# A nanobody against the diphtheria toxin repressor, edit by edit

Let us begin with a glutamate. It sits on a helix of the diphtheria toxin repressor from Corynebacterium diphtheriae, a negative charge with arginines for close neighbours, and it offers a binder both its side chain and its backbone.

Here is the target: MKDLVDTTEMYLRTIYELEEEGVTPLRARIAERLEQSGPTVSQTVARMERDGLVVVASDRSLQMTPTGRTLATAVMRKHRLAERLLTDIIGLDINKVHDEACRWEHVMSDEVERRLVKVLKDVSRSPFGNPIPGLDELGVGNSDAAVPGTRVIDAATSMPRKVRIVQINEIFQVETDQFTQLLDADIRVGSEVEIVDRDGHITLSHNGKDVELIDDLAHTIRIEEL

And here is our starting nanobody: EVQLVESGGGVVQPGRSLRLSCAASGFKLDQSITHWVRQAPGKGLEWIGNIDPDDETEYNPSLKSLVTISRDDSTNTLYLQMNSLRAEDTAIYYCAKDSYYSDYDYRSLNFRYWGKGTLVTVSS

Here is the predicted structure of the unmutated complex.
């Protein structure tokens, strides 16, 4: 089957996700996440820059233009609405939701989104606590794109303390081993867990189970104090 | 899984050159930022430089004229070329894979994946 994935939208979504994670969007980050070579990423970014979607700043960071941000916002809105539908109504296995939403985000029409908003009970956040942006641009409400809470990497100390999980970024779902460990420990948005920094490694503890976050994911979980 | 293995260390005379290698597995050098770091006896870690997926490099300003980082994507091998070696360049040399939450300031040196290091001794 021909590839239905839109390269431009994939790059814009990646930049959007990196911003939410608090990670400087660099071409190197796109190369790693999309498993593409540096020259391929640089060529694609150059095309997107010519098309007025992004700017490569002097510090090498990728900054979306207003046009690029509008497109990225629409892609992310479609993704997160799809996650709500797949989880809340269809009941797809949570391990399969991300992959399906990744396919739908490029092809879902605005009309379908407007109807999804009417069918879904809660369109403020994805099942993983990620804000659903751009509802105002769709004409069906307001969105608060501000990410909640504080990254666990910025909050944990050597003193264990209890916090509530409020957001888990999409990149976490891609790392199968870590995602399975979270699920096995029943750690999800709303869970009250203990966090601790043990020798530079963040550990989440819930119901007697410990999950040590790998470095590539230590920034992807946001918490709030109890 | 992710592994980095350094080689090419040894005893070398002052003023000479040496090239170190780092064989990477479990990830691709043309898709990641990788670093060279060294530790002299009794000292802390010192960042040497990095290379990104598009072959762009950054160097510690104090070492910039003495080192060159390169890679060979066909063998997934990272290289550190060192020139005009001095006794103060005696150290264990490590390669490391970059971490996502390490922003542009690499001085924190808080990487998860490190090689075991290769010793370079500069002596007569």
């Amino acid at each position: 089957m021909k590839d239905l994935v839109d390269t431009t939208e994939m790059y814009l979504r990646t930049i959007y996700e990196l911003e939410e994670e608090g990670v400087t969007p660099l071409r190197a980050r796109i190369a790693e996440r999309l498993e593409q070579s540096g020259p391929t990423v640089s060529q694609t970014v150059a095309r997107m820059e010519r098309d007025g979607l992004v700017v490569v700043a002097s510090d090498r960071s990728l900054q979306m233009t207003p046009t690029g941000r509008t497109l990225a916002t629409a892609v992310m809105r479609k993704h997160r609405l799809a996650e709500r539908l797949l989880t809340d109504i269809i009941g797809l296995d949570i391990n399969k939701v991300h992959d399906e939403a990744c396919r739908w985000e490029h092809v879902m029409s605005d009309e379908v989104e407007r109807r999804l908003v009417k069918v879904l009970k809660d369109v403020s956040r994805s099942p993983f606590g990620n804000p659903i942006p751009g509802l105002d641009e769709l004409g069906v409400g307001n969105s608060d794109a501000a990410v909640p809470g504080t990254r666990v990497i910025d909050a944990a100390t050597s003193m264990p303390r209890k916090v509530r999980i409020v957001q888990i970024n999409e990149i976490f779902q891609v790392e199968t081993d870590q995602f399975t460990q979270l699920l096995d420990a029943d750690i999800r948005v709303g869970s009250e867990v203990e966090i601790v920094d043990r020798d530079g490694h963040i550990t989440l503890s819930h119901n007697g189970k410990d999950v040590e976050l790998i470095d590539d994911l230590a920034h992807t979980i946001r918490i709030e104090e109890l | 899984e992710v592994q980095l293995v350094e080689s090419g260390g040894g005893v070398v005379q002052p003023g000479r050159s040496l090239r170190l290698s780092c064989a990477a597995s479990g990830f691709k050098l043309d898709q990641s930022i990788t670093h060279w770091v060294r530790q002299a006896p009794g000292k802390g870690l010192e960042w040497i430089g990095n290379i990104d997926p598009d072959d762009e490099t950054e160097y510690n300003p104090s070492l910039k004229s003495l080192v060159t980082i390169s890679r060979d994507d066909s063998t997934n091998t990272l290289y550190l070329q060192m020139n005009s070696l001095r006794a103060e360049d005696t150290a264990i040399y490590y390669c490391a894979k970059d971490s996502y939450y390490s922003d542009y300031d690499y001085r924190s040196l808080n990487f998860r994946y490190w090689g075991k290091g290769t010793l370079v001794t500069v002596s007569s």

We number each chain sequentially, without an antibody numbering scheme. All the structures and binding effects are computed, and it would take experiments to confirm them.

Our glutamate is the target's E32. The nanobody's first binding loop, CDR1, lies along the target from A28 to G38. CDR2 reaches over to the target's S42 and R60, while CDR3 spans from R29 and E32 to a patch around D215 and H219.

## 1. N110->K

We start in CDR3, where the binder's N110 has no lasting contact with the target. The edit N110->K trades a neutral amide for a positive charge.

The result is a better predicted binder, so we carry K110 forward. Yet the lysine finds no regular partner either, and the contacts leave this gain unexplained.

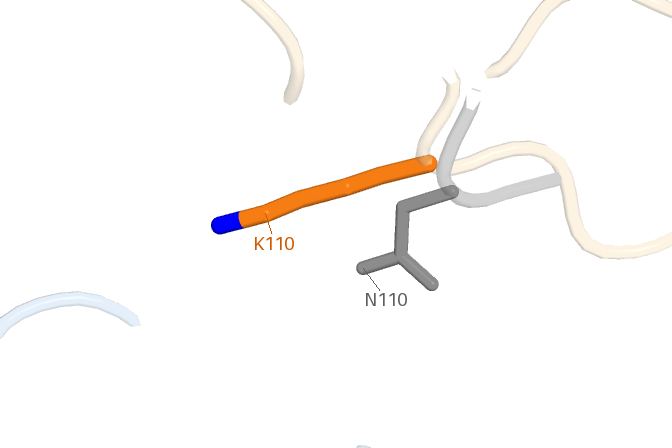
N110->K, with the old side chain in gray and the new in orange; target residues are blue in these close-ups, but none is near enough to appear here. Throughout, dashed lines are the polar contacts of just the one model drawn; the text counts only contacts that most of the models share.

## 2. D98->E

The binder's D98, also in CDR3, forms a salt bridge with the target's R29. D98->E keeps the charge and lengthens the side chain by a carbon.

Predicted binding is essentially unchanged, and D98 stays. The glutamate still pairs with R29, which suggests that this flexible arginine accommodates either length. New salt bridges from the binder's D52 and E58 to the target's R60 bring no evident benefit.

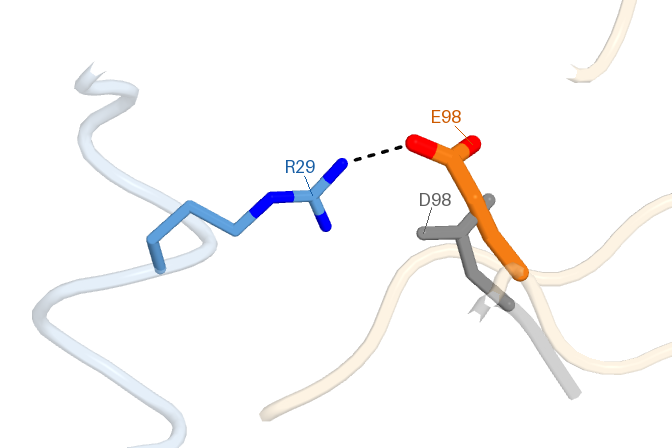
D98->E beside the target's R29.

## 3. P53->M

Now to CDR2, where P53 rests against the target's A28 and A31. P53->M replaces a compact, rigid ring with a long, flexible chain.

This edit is predicted to weaken binding, so we keep the proline. The methionine touches the target's R27, A28, G38 and V41, and the nanobody shifts, costing its Q31 the backbone hydrogen bond to E32. Alanines allow a close approach, and proline probably fits that tight spot better.

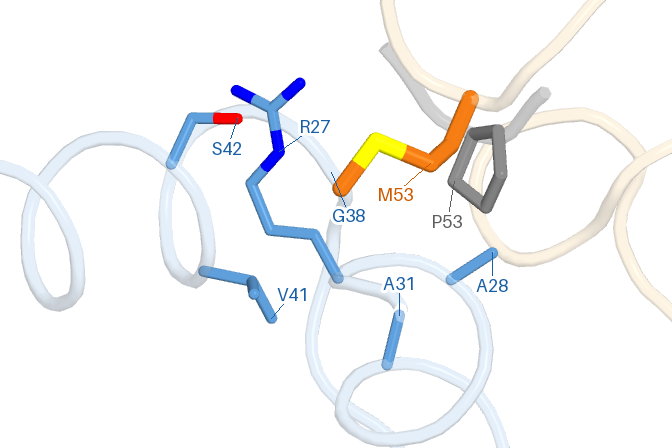
P53->M among the target's R27, A28, A31, G38, V41 and S42.

## 4. Q31->H and Y100->E

This design combines Q31->H in CDR1 with Y100->E in CDR3. Q31 shares a backbone hydrogen bond with the target's E32, bonds to the backbone of E35, and lies against E35 and Q36. Y100 leans on the target's R29, E32 and D216.

Expected affinity stays about level, and we take neither edit forward. H31 keeps the link to E32 and bonds to the backbone of Q36. E100 gains a salt bridge with the target's R33 but sits near the negative E21 and E32. Attraction and repulsion may cancel, or the edits may offset each other.

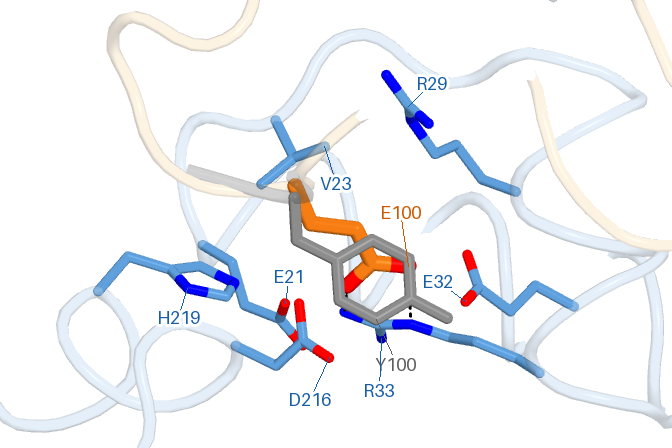
Y100->E with the target's E21, V23, R29, E32, R33, D216 and H219.

## 5. Q31->A

What happens if we edit the binder's Q31 alone? Q31->A cuts back to a methyl group the residue that meets the target's E32, E35 and Q36.

We get a far poorer predicted binder, and Q31 stays. The nanobody can no longer be placed reliably on the target, so we have no new contacts to read. Plausibly the glutamine side chain helps seat CDR1 at the end of the helix.

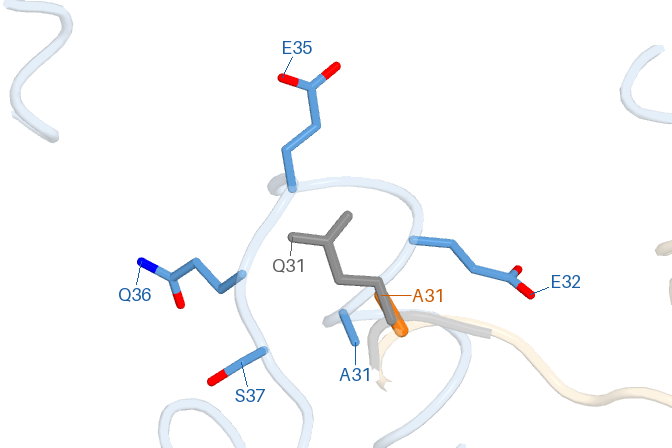
Q31->A with the target's A31, E32, E35, Q36 and S37.

## 6. Y100->E and Y101->L

Next, neighbouring CDR3 tyrosines change together, through Y100->E and Y101->L. The first lies against the target's R29, E32 and D216, the second against I153, D215 and H219.

The pair is expected to enhance affinity, and both edits join K110 in the best design so far. E100 forms a salt bridge with the target's R33 and touches V23 and R29, though it is close to the like-charged E21. L101 stays against I153 and H219. Elsewhere, the binder's S32 gains a hydrogen bond to E32, its S99 backbone bonds to R29, and its D54 meets P39. Smaller side chains may let the loop settle more snugly, but this design cannot tell us which edit deserves the credit.

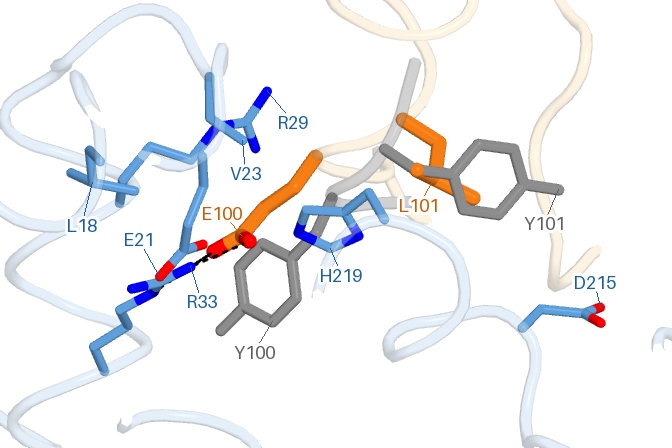
Y100->E and Y101->L with the target's L18, E21, V23, R29, R33, D215 and H219.

## 7. Y104->P

Further along CDR3, Y104 only grazes the target's G22 and V23. Y104->P removes the aromatic ring and restricts the backbone.

The edit is predicted to strengthen binding slightly, and we keep it. The proline just brushes the target's T24, while the binder's R112 gains a hydrogen bond to the backbone of G200. With so little direct contact, the small benefit may come from the shape or stiffness of the loop.

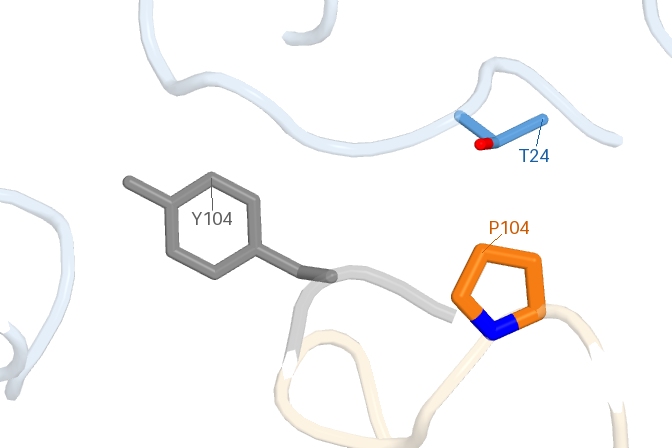
Y104->P near the target's T24, with the old binder laid onto the new pose.

## 8. D98->E and S99->Q

Here D98->E returns, accompanied by S99->Q. Both binder residues engage the target's R29, D98 through a salt bridge and S99 through its backbone.

Together they are expected to reduce affinity sharply, and we drop both. E98 keeps the salt bridge, but Q99 lies against the target's D216 and no longer bonds to R29. Next door, the binder's E100 loses its contact with V23 and its hydrogen bond to H219. Since D98->E alone makes little difference in design 2, suspicion falls on the larger glutamine displacing the loop, although the combination could also be responsible.

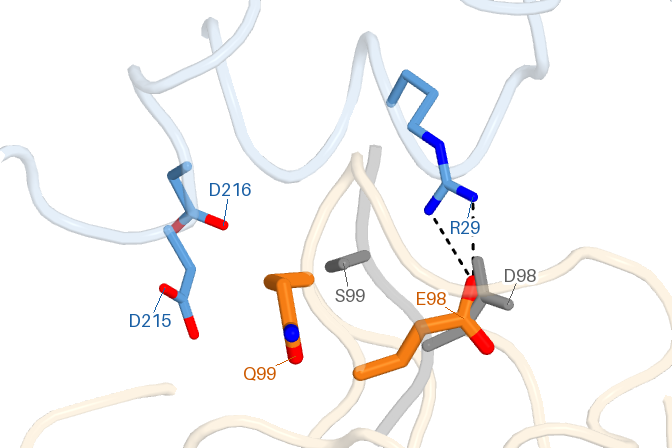
D98->E and S99->Q with the target's R29, D215 and D216.

## 9. Q31->Y

Back in CDR1, Q31 still bonds to the backbone of the target's E32 and E35. Q31->Y puts a large aromatic ring in its place.

This design is a poorer predicted binder, so glutamine remains. The tyrosine spreads over the target's E35, Q36 and S37 and keeps a bond to the E35 backbone, but the link to E32 disappears. So does the bond from the binder's S99 to R29. The ring may be too bulky to let the loops sit as before.

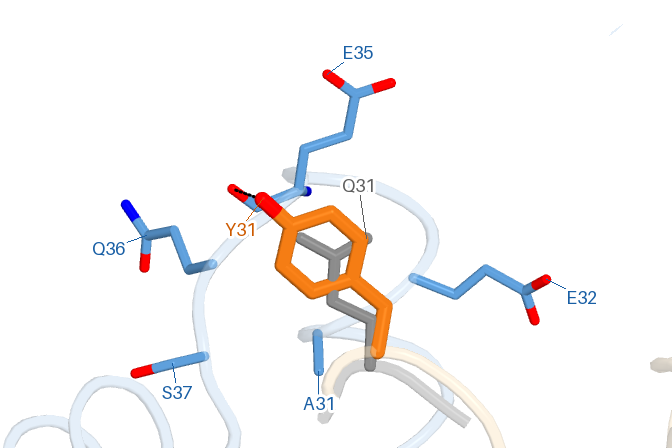
Q31->Y with the target's A31, E32, E35, Q36 and S37.

## 10. E100->Y

E100->Y restores the binder's original tyrosine while leaving L101 in place. The outgoing glutamate pairs with the target's R33, hydrogen-bonds to H219, touches V23 and R29, and lies near E21.

Predicted affinity hardly moves, and we stay with E100. The tyrosine hydrogen-bonds to R33 and covers V23, R29, D216 and H219, so either side chain seems able to serve this surface. That also hints that the gain in design 6 owes more to Y101->L.

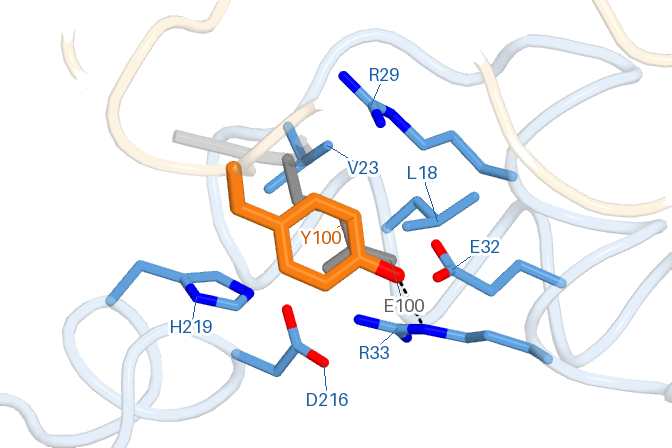
E100->Y with the target's L18, V23, R29, E32, R33, D216 and H219.

## 11. K97->Y

At the start of CDR3, K97 forms a salt bridge with our opening glutamate, the target's E32. K97->Y exchanges the charged chain for a neutral ring.

Binding is predicted to weaken greatly, and we keep the lysine. No dependable arrangement of the complex emerges. Losing the partner for E32 is a likely cause, though the bulk of tyrosine at the base of the loop may contribute.

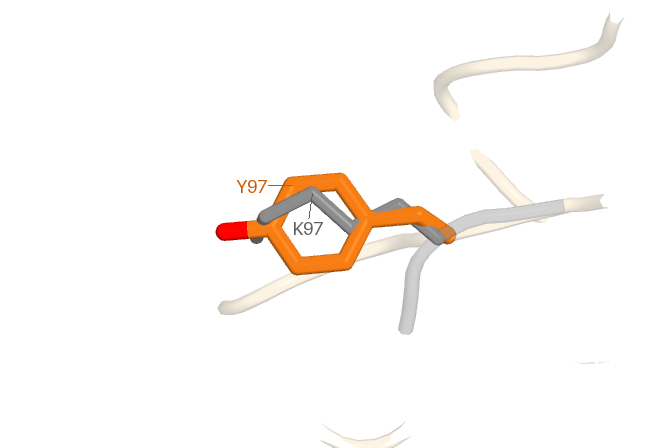
K97->Y, with the old binder laid onto the new pose and no target residue near enough to draw.

## 12. D30->Q

The binder's D30, in CDR1, meets the target's G38 through a hydrogen bond between backbones. D30->Q removes the charge and lengthens the side chain.

The design is about as good a predicted binder as the best design so far, which stands. Q30 makes the same bond, as we might expect when the side chain takes no part in it. Notice that the binder's Q31 loses its bonds to E32 and E35 without apparent cost, so those bonds alone cannot explain its importance.

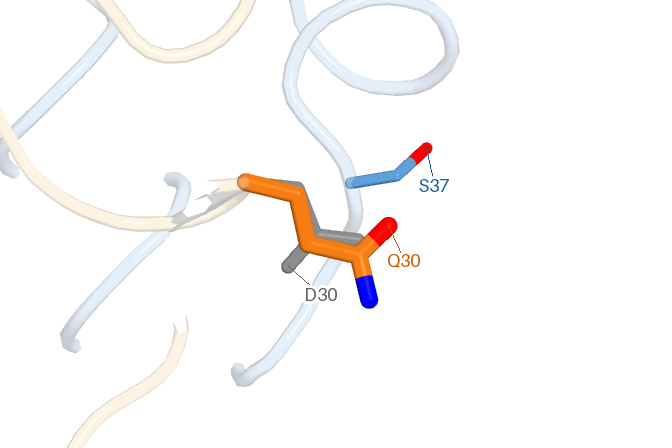
D30->Q beside the target's S37.

## 13. Q31->L

Q31->L puts a nonpolar side chain of similar size where the binder's glutamine bonds to the backbone of the target's E32 and E35.

This is expected to reduce affinity slightly, and Q31 stays again. Leucine gives up those bonds and rests on the target's A31, while the binder's D30 loses its link to G38. Because leucine fares better than alanine or tyrosine, a medium size may matter most here, with polarity adding a little.

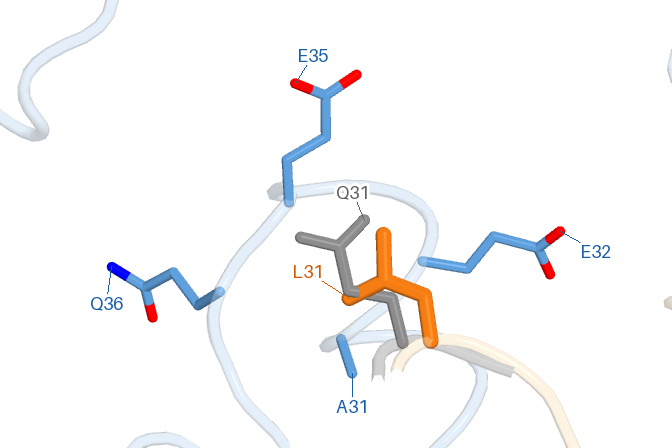
Q31->L with the target's A31, E32, E35 and Q36.

## 14. L101->T

In the best design so far, L101 of CDR3 lies against the target's D215 and H219. L101->T shortens it and adds a hydroxyl.

We see no real change in predicted binding, and L101 is retained. Threonine touches the target's I153 and H219 and bonds to the backbone of D215, while the binder's R112 loses its bond to G200. This patch seems to accept a modest side chain, polar or not.

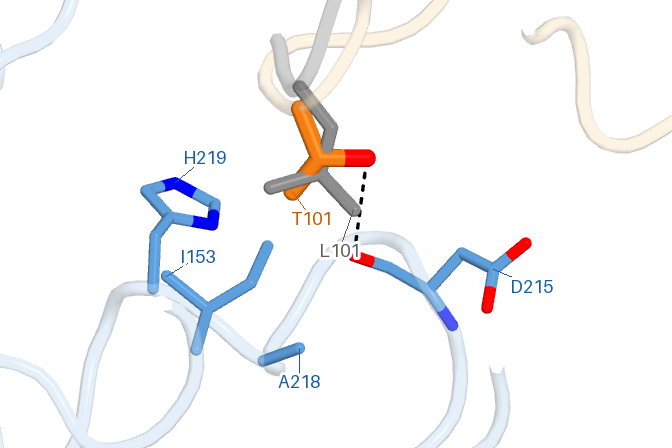
L101->T with the target's I153, D215, A218 and H219.

## 15. D30->T

D30->T places a short, branched, neutral residue where the binder's backbone bonds to the target's G38.

The edit leaves expected affinity about where it is, so D30 remains. The backbone bond survives, as it does with glutamine, again suggesting that this side chain matters little. Meanwhile the binder's E58 takes over from E56 in the salt bridge with the target's R60.

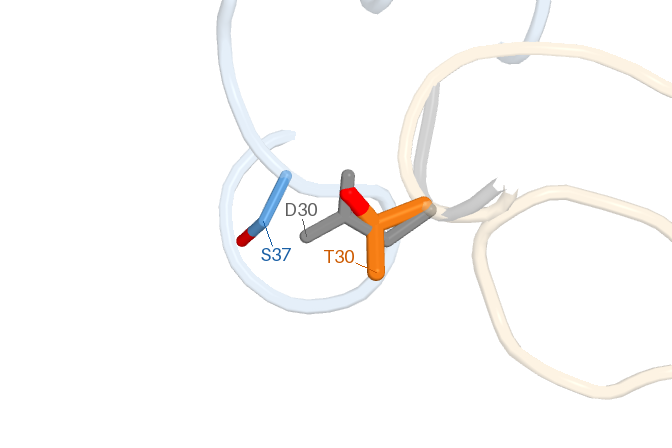
D30->T beside the target's S37.

## What this target wants

The best design overall is design 7, carrying N110->K, Y100->E, Y101->L and Y104->P. It is a far better predicted binder than our starting nanobody.

Here is its sequence: EVQLVESGGGVVQPGRSLRLSCAASGFKLDQSITHWVRQAPGKGLEWIGNIDPDDETEYNPSLKSLVTISRDDSTNTLYLQMNSLRAEDTAIYYCAKDSELSDPDYRSLKFRYWGKGTLVTVSS

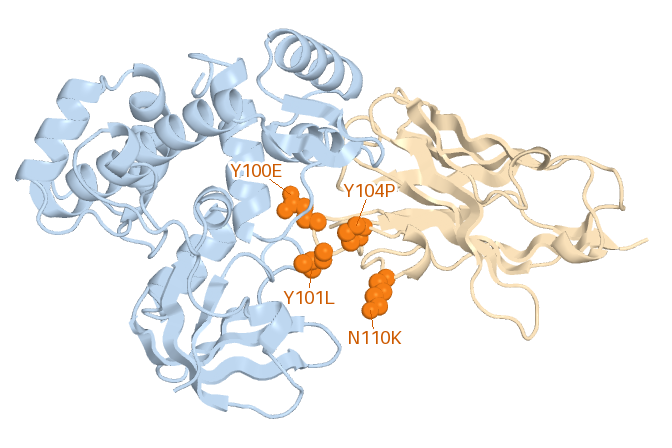
The whole final complex, with the target in pale blue, the binder in pale orange and the side chains that differ from the start as orange spheres.

So what do the predictions favor? First, a binder that answers the target's charges: lysine at 97 for E32, and an acid at 98 for R29. The modelled interface also pairs the binder's E56 with R60 and R112 with D215, and bonds its D54 to S42, though no edit tests those positions.

Second, they favor side chains of a fitting size. On the binder, that means a medium, polar glutamine at 31, a compact proline at 53 against the target's alanines, and probably a small serine at 99. Position 100 can meet the target's R33 with glutamate or tyrosine, position 101 does about equally well with leucine or threonine, and position 30 appears to work through its backbone. Away from the main contacts, lysine at 110 and, slightly, proline at 104 are predicted to help.

Finally, the predictions advise against a tiny side chain or a tyrosine at 31, a long methionine at 53, lengthening 98 and 99 together, and trading K97 for a tyrosine, which takes the charged partner away from the glutamate we began with.